User: The target is a bacterial orphan protein, possibly just one domain of it, and the binder is a nanobody.

Target sequence: MDLYYVNNNSQTTGEHEVHKNGCNFMPSNKAELGMHSTCSSAVQKAKNIYPNVDGCKFCIPNCHTR

Starting nanobody: QVQLQESGGGLVQAGGSLRLSCAASGTILSIYATGWYRQAPGKERELVAGIYIDGSTGYADSVKGRFTISRDNAKNTVYLQMNSLKPEDTAVYYCAVSKNDNILYEYDYDYWGQGTQVTVSS

All structures and binding outcomes here are computed, and none is measured.

What happens with N102D and L104F in the binder's CDR3, numbering sequentially along each chain?

Expert: Predicted affinity decreases sharply. The original Asn102 hydrogen-bonds to the target's Asn7 and Ser10 backbone, while Leu104 rests against its Glu17, His19, Phe25, Cys56 and Phe58. The mutant cannot be placed reliably on the target. Aspartate lacks a donor amide and phenylalanine needs more room, so either could be responsible.

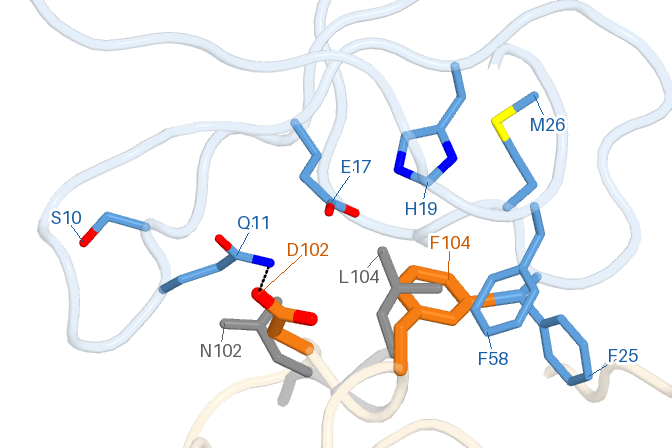
N102D and L104F near target Ser10, Glu17, His19, Phe25 and Phe58, with old side chains gray, new ones orange and target residues blue. Throughout, dashed lines are the polar contacts of just the one model drawn; the text follows the consensus of the predictions, so the two can differ.

User: What about S56N with Y59Q, in CDR2?

Expert: This pair is predicted to boost binding and becomes the running best. Ser56 only grazes the target's Ser28, whereas the longer Asn56 hydrogen-bonds to the target's Met26 backbone. Gln59 gives up the backbone hydrogen bond that Tyr59 makes with target Asn24. The new bond may outweigh that loss, but neither edit is tested alone.

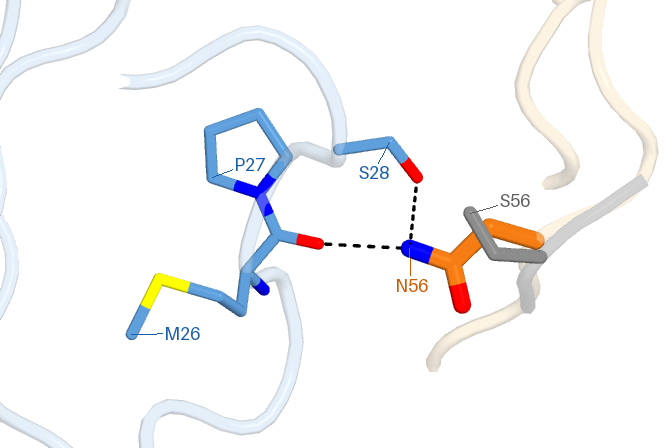
S56N beside target Met26, Pro27 and Ser28.

User: And N56G with G58L, also in CDR2?

Expert: The modelled interaction gets much weaker, and no dependable binding position emerges. Glycine removes the amide that bonds to the target's Met26 backbone, while leucine adds bulk where Gly58 skims the target's Asn24 and Phe25. Both changes could contribute.

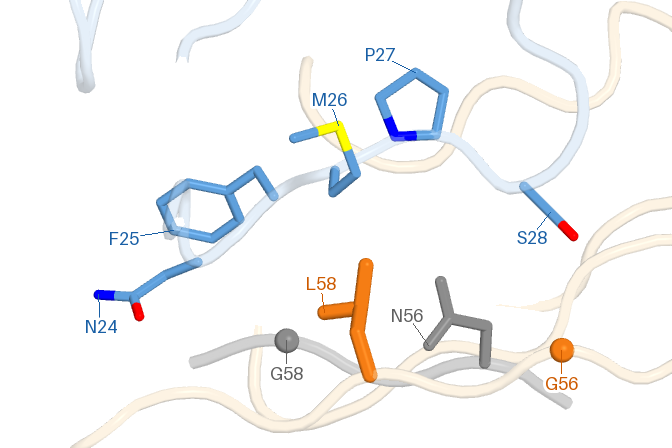
N56G and G58L along the target stretch from Asn24 to Ser28.

User: How does I103F in CDR3 fare?

Expert: It is far inferior by the score. Like isoleucine, the phenylalanine lies against target Phe25, and binder Asn102 gains contact with target Gln11. However, neighbouring Leu104 loses the target's Glu17, His19 and Cys56, suggesting that the larger ring displaces the loop.

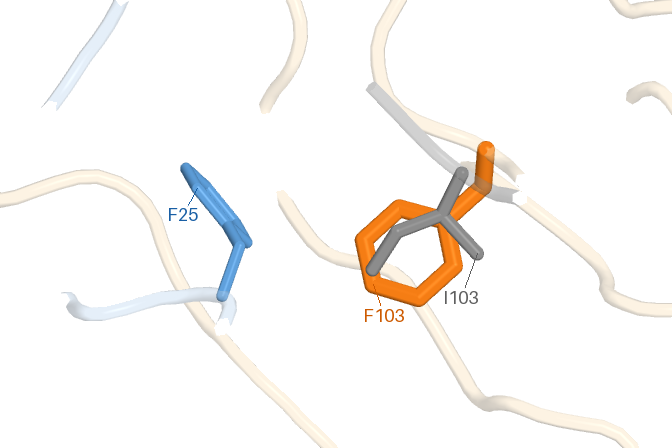
I103F next to target Phe25.

User: What does D54G do in CDR2?

Expert: Predicted affinity increases, so this edit joins the running best. Asp54's hydrogen bond to target Ser28 disappears, but binder Tyr52 now leans on target Phe25, and binder Asn56 both contacts target Pro27 and bonds to its backbone. Glycine's flexibility may let CDR2 settle closer.

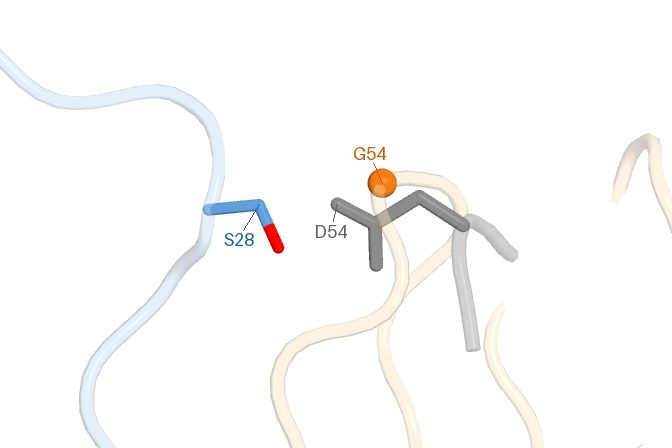
D54G near target Ser28.

User: What if I103F is made with Gly54 in place?

Expert: It is again predicted to diminish binding greatly. Contact with target Phe25 remains, and the binder's Asp101 and Tyr107 gain contacts with target Asn9 and Gln11, respectively. Yet Leu104 loses the same partners as before, which points to a problem of fit within CDR3.

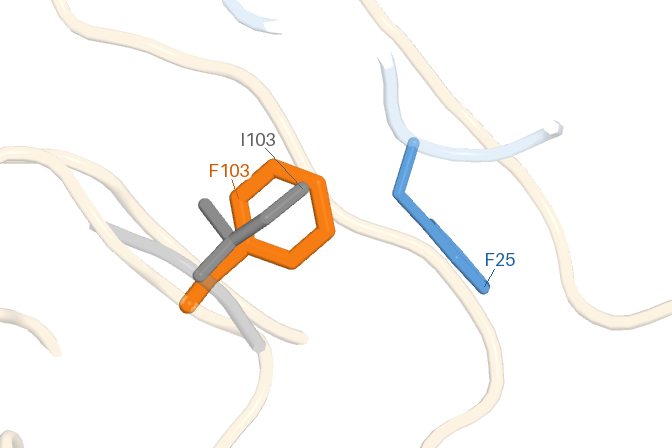
I103F and the target's Phe25.

User: What about I53K in CDR2?

Expert: Predicted affinity is essentially unchanged, and the running best keeps Ile53. Neither side chain makes lasting contact with the target, which probably explains why a charge is tolerated here.

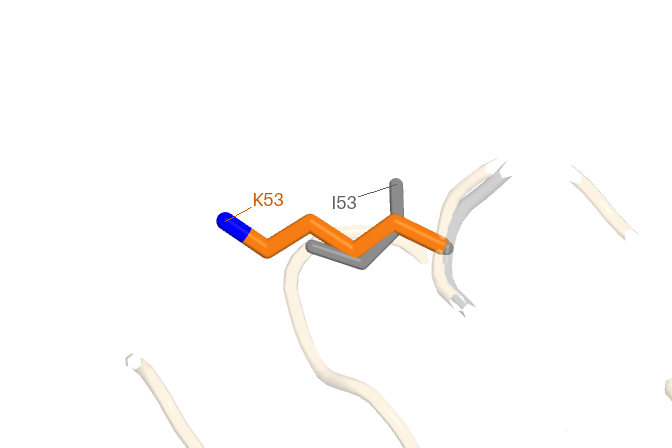
I53K, with no target residue close enough to be drawn.

User: And Y107D in CDR3?

Expert: The mutant is about level by the score and is not carried forward. The backbone bond to target Thr12 survives, while the ring's contact with target Thr13 gives way to a salt bridge with target Arg66. Elsewhere, gains such as binder Asn100 bonding to Thr12 accompany losses such as Leu104 leaving the target's Glu17 and His19. These seem to cancel out.

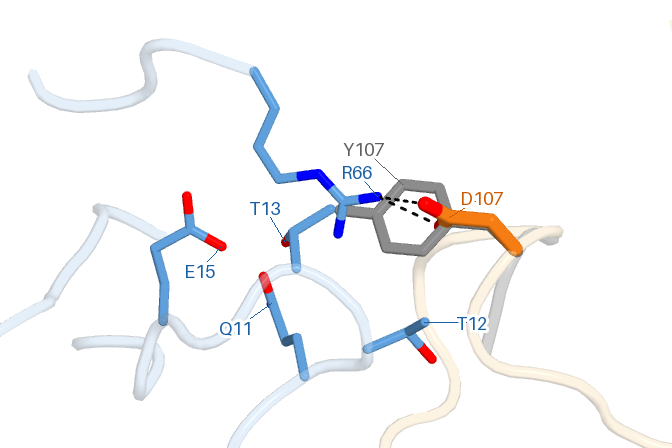
Y107D among target Thr12, Thr13, Glu15 and Arg66.

User: What comes of Y52I in CDR2?

Expert: Predicted affinity decreases steeply. Tyr52 hydrogen-bonds to the target's Phe25 backbone and lies across its Phe25, Met26 and Pro27. Isoleucine offers neither a hydroxyl nor a flat ring, and the mutant has no trustworthy placement. Hydrophobicity alone is apparently not enough here.

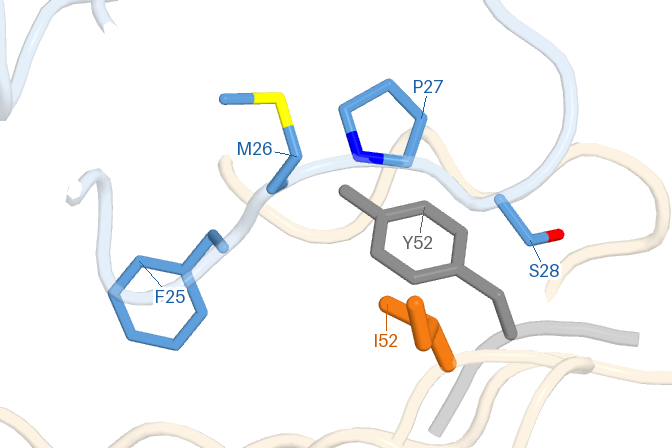
Y52I beside target Phe25, Met26 and Pro27.

User: How about D101E in CDR3?

Expert: The modelled interaction gets far weaker. Asp101 hydrogen-bonds to target Asn9, but glutamate bonds instead to the backbone of target Ser28 and Asn29. The binder's Asn56, Ile103 and Leu104 lose their packing against target Pro27, Phe25 and Glu17, respectively. With the charge unchanged, the extra length is the likely cause.

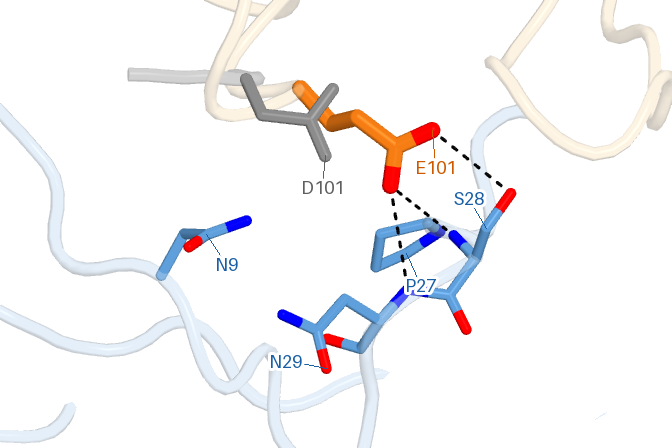
D101E with target Asn9, Ser28 and Asn29.

User: What do Y105K and D108S do in CDR3?

Expert: Together they are predicted to diminish binding substantially. Tyr105 nestles among the target's Gln11, Glu17, Lys57 and His64, hydrogen-bonding to Glu17 and the Lys57 backbone. Lysine offers only a salt bridge with Glu17. Ser108 still bonds to Gln11 but loses aspartate's bonds to target Thr12. Both sites shed contacts, so the cost cannot be assigned to either one.

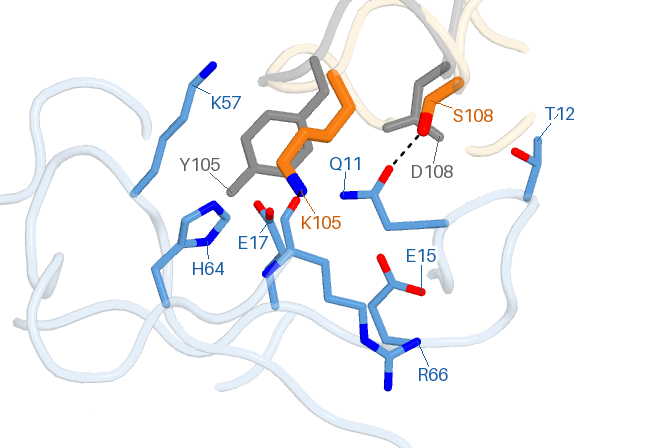
Y105K and D108S near target Gln11, Thr12, Glu17, Lys57 and His64.

User: And N100V, in the same loop?

Expert: It is markedly inferior by the score. In the running best, Asn100 hydrogen-bonds to the target's Ser10 backbone, whereas valine simply rests on target Thr12. Binder Asn102 also loses the target's Asn7, Ser10 and Gln11, so the amide at 100 may help organize this polar patch.

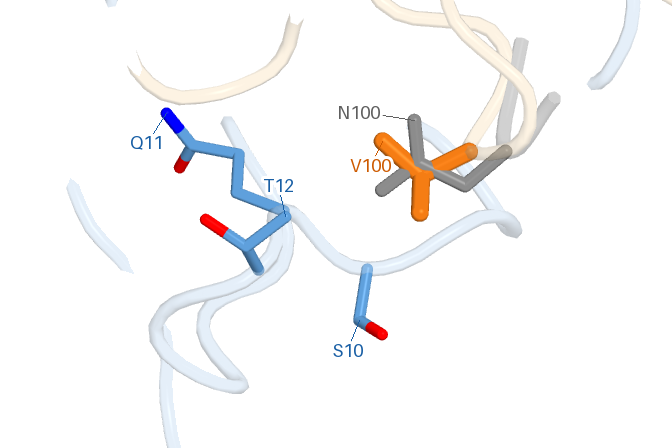
N100V beside target Ser10, Gln11 and Thr12.

User: What happens with G54L in CDR2?

Expert: Predicted affinity decreases. Glycine and leucine both just brush target Ser28, so the contacts do not explain it. Since glycine outperforms aspartate too, this position may benefit from backbone freedom.

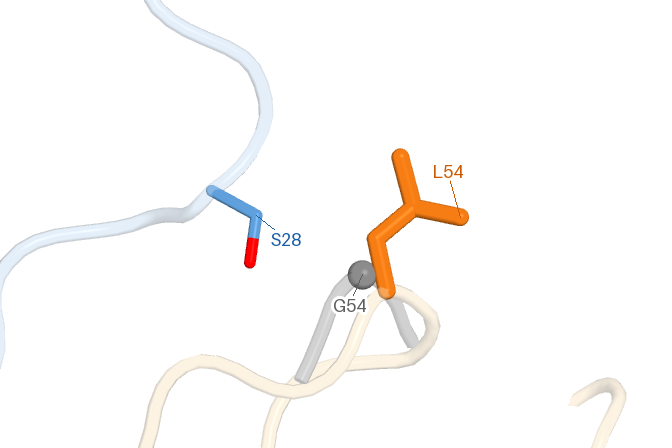
G54L near target Ser28.

User: What about G55T in CDR2 with D101P in CDR3?

Expert: The modelled interaction gets much weaker, with no convincing arrangement of the complex. Threonine adds a branched side chain where Gly55 sits lightly by target Ser28. Proline stiffens CDR3 and removes the carboxylate that bonds to target Asn9. Either could distort its loop.

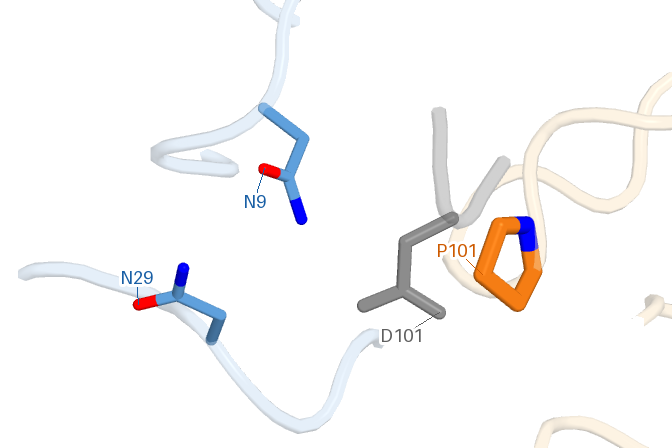
D101P with target Asn9 and Asn29.

User: How does D101S compare?

Expert: It is inferior by the score. Serine hardly reaches target Asn9, so the hydrogen bond goes, and binder Leu104 slips off target His19. Taken with the glutamate mutant, this suggests that aspartate's length suits the site.

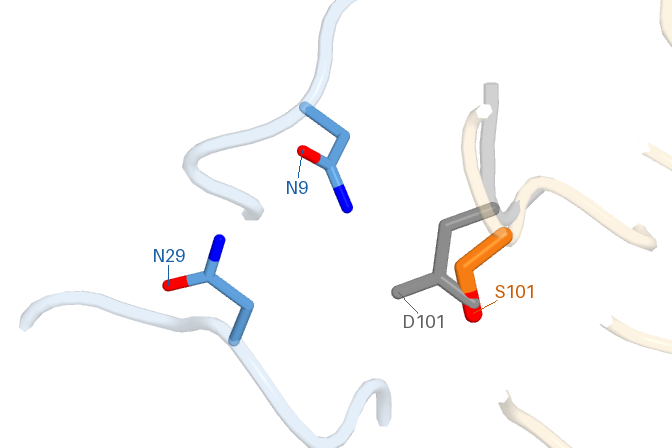
D101S with target Asn9 and Asn29.

User: And G58A in CDR2?

Expert: This edit is predicted to diminish binding severely. The methyl group gains contact with target Phe25, but binder Asn56 loses its bonds to the target's Met26 and Pro27 backbone, and framework Leu47 leaves target Phe58. Even a methyl may wedge the surfaces apart, which would also fit the earlier mutant containing Leu58.

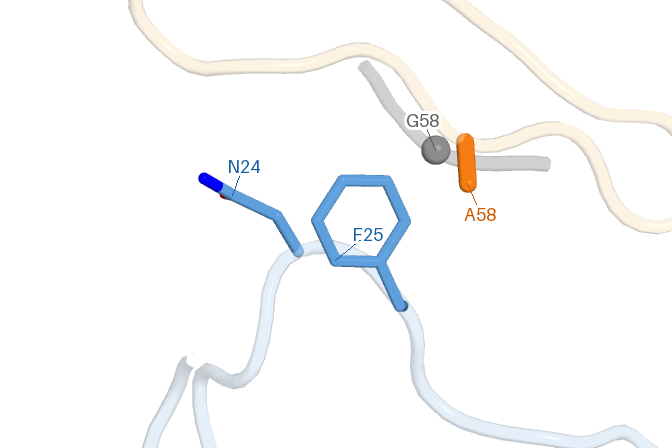
G58A against target Asn24 and Phe25.

User: What does L104V do in CDR3?

Expert: The modelled interaction gets stronger, making this the running best. Valine keeps the target's Phe58 and adds its Lys57, giving up leucine's other partners, while binder Leu47 loses Phe58. Hydrogen bonds form from binder Gly55 to target Ser28, Asn100 to target Thr12, and Asp101 to target Asn7. The smaller side chain may let both loops sit better. It also suggests that Leu104's lost contacts in earlier mutants need not have caused their decline.

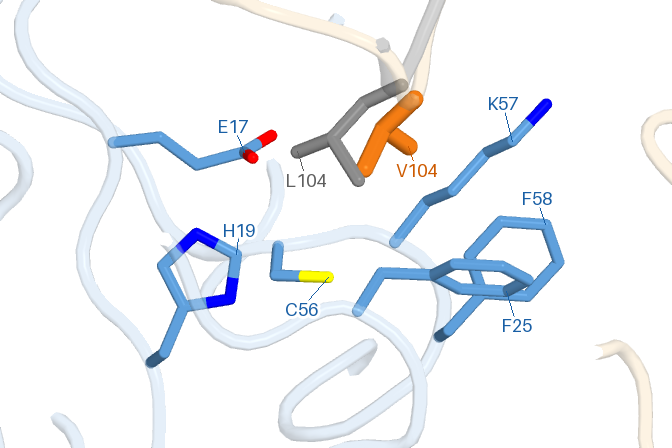
L104V among target Glu17, His19, Phe25, Cys56, Lys57 and Phe58.

User: Which design is best overall?

Expert: The one carrying D54G, S56N, Y59Q and L104V. It is far superior to the start by the score, and its interface is predicted with confidence.

Final nanobody: QVQLQESGGGLVQAGGSLRLSCAASGTILSIYATGWYRQAPGKERELVAGIYIGGNTGQADSVKGRFTISRDNAKNTVYLQMNSLKPEDTAVYYCAVSKNDNIVYEYDYDYWGQGTQVTVSS

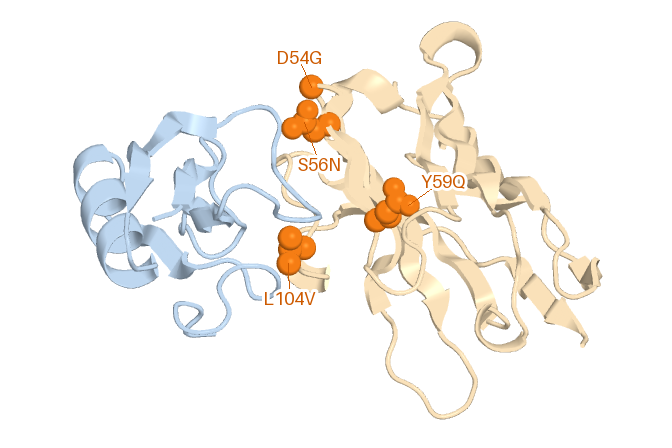
The final complex, with the target pale blue, the binder pale orange and side chains that differ from the start as orange spheres.

User: What does this target want from a binder?

Expert: Along the target's loop from Asn24 to Ser28, the predictions favor a close-fitting CDR2: tyrosine at 52 to cover the surface and bond to its backbone, and glycine at 54 and 58. Asn56 adds bonds to that backbone, though its benefit is seen only alongside Gln59. Framework Leu47, Asp61 and Lys64 also contact this loop but are untested.

At the target's polar stretch from Asn7 to Thr12, they favor short hydrogen-bonding side chains, notably Asn100 and Asp101. Around the target's Phe25, Lys57 and Phe58, they favor the compact, branched Ile103 and Val104. The binder's Asn102, Tyr105 and Asp108 look important from their contacts, but are changed only in pairs. Positions 53 and 107 each tolerate the charged residue tried.

The predictions argue against isoleucine at 52, added bulk at 54, 58 or 103, a nonpolar residue at 100, and a longer or shorter side chain at 101. A new contact is a poor bargain when the neighbouring residues lose their fit.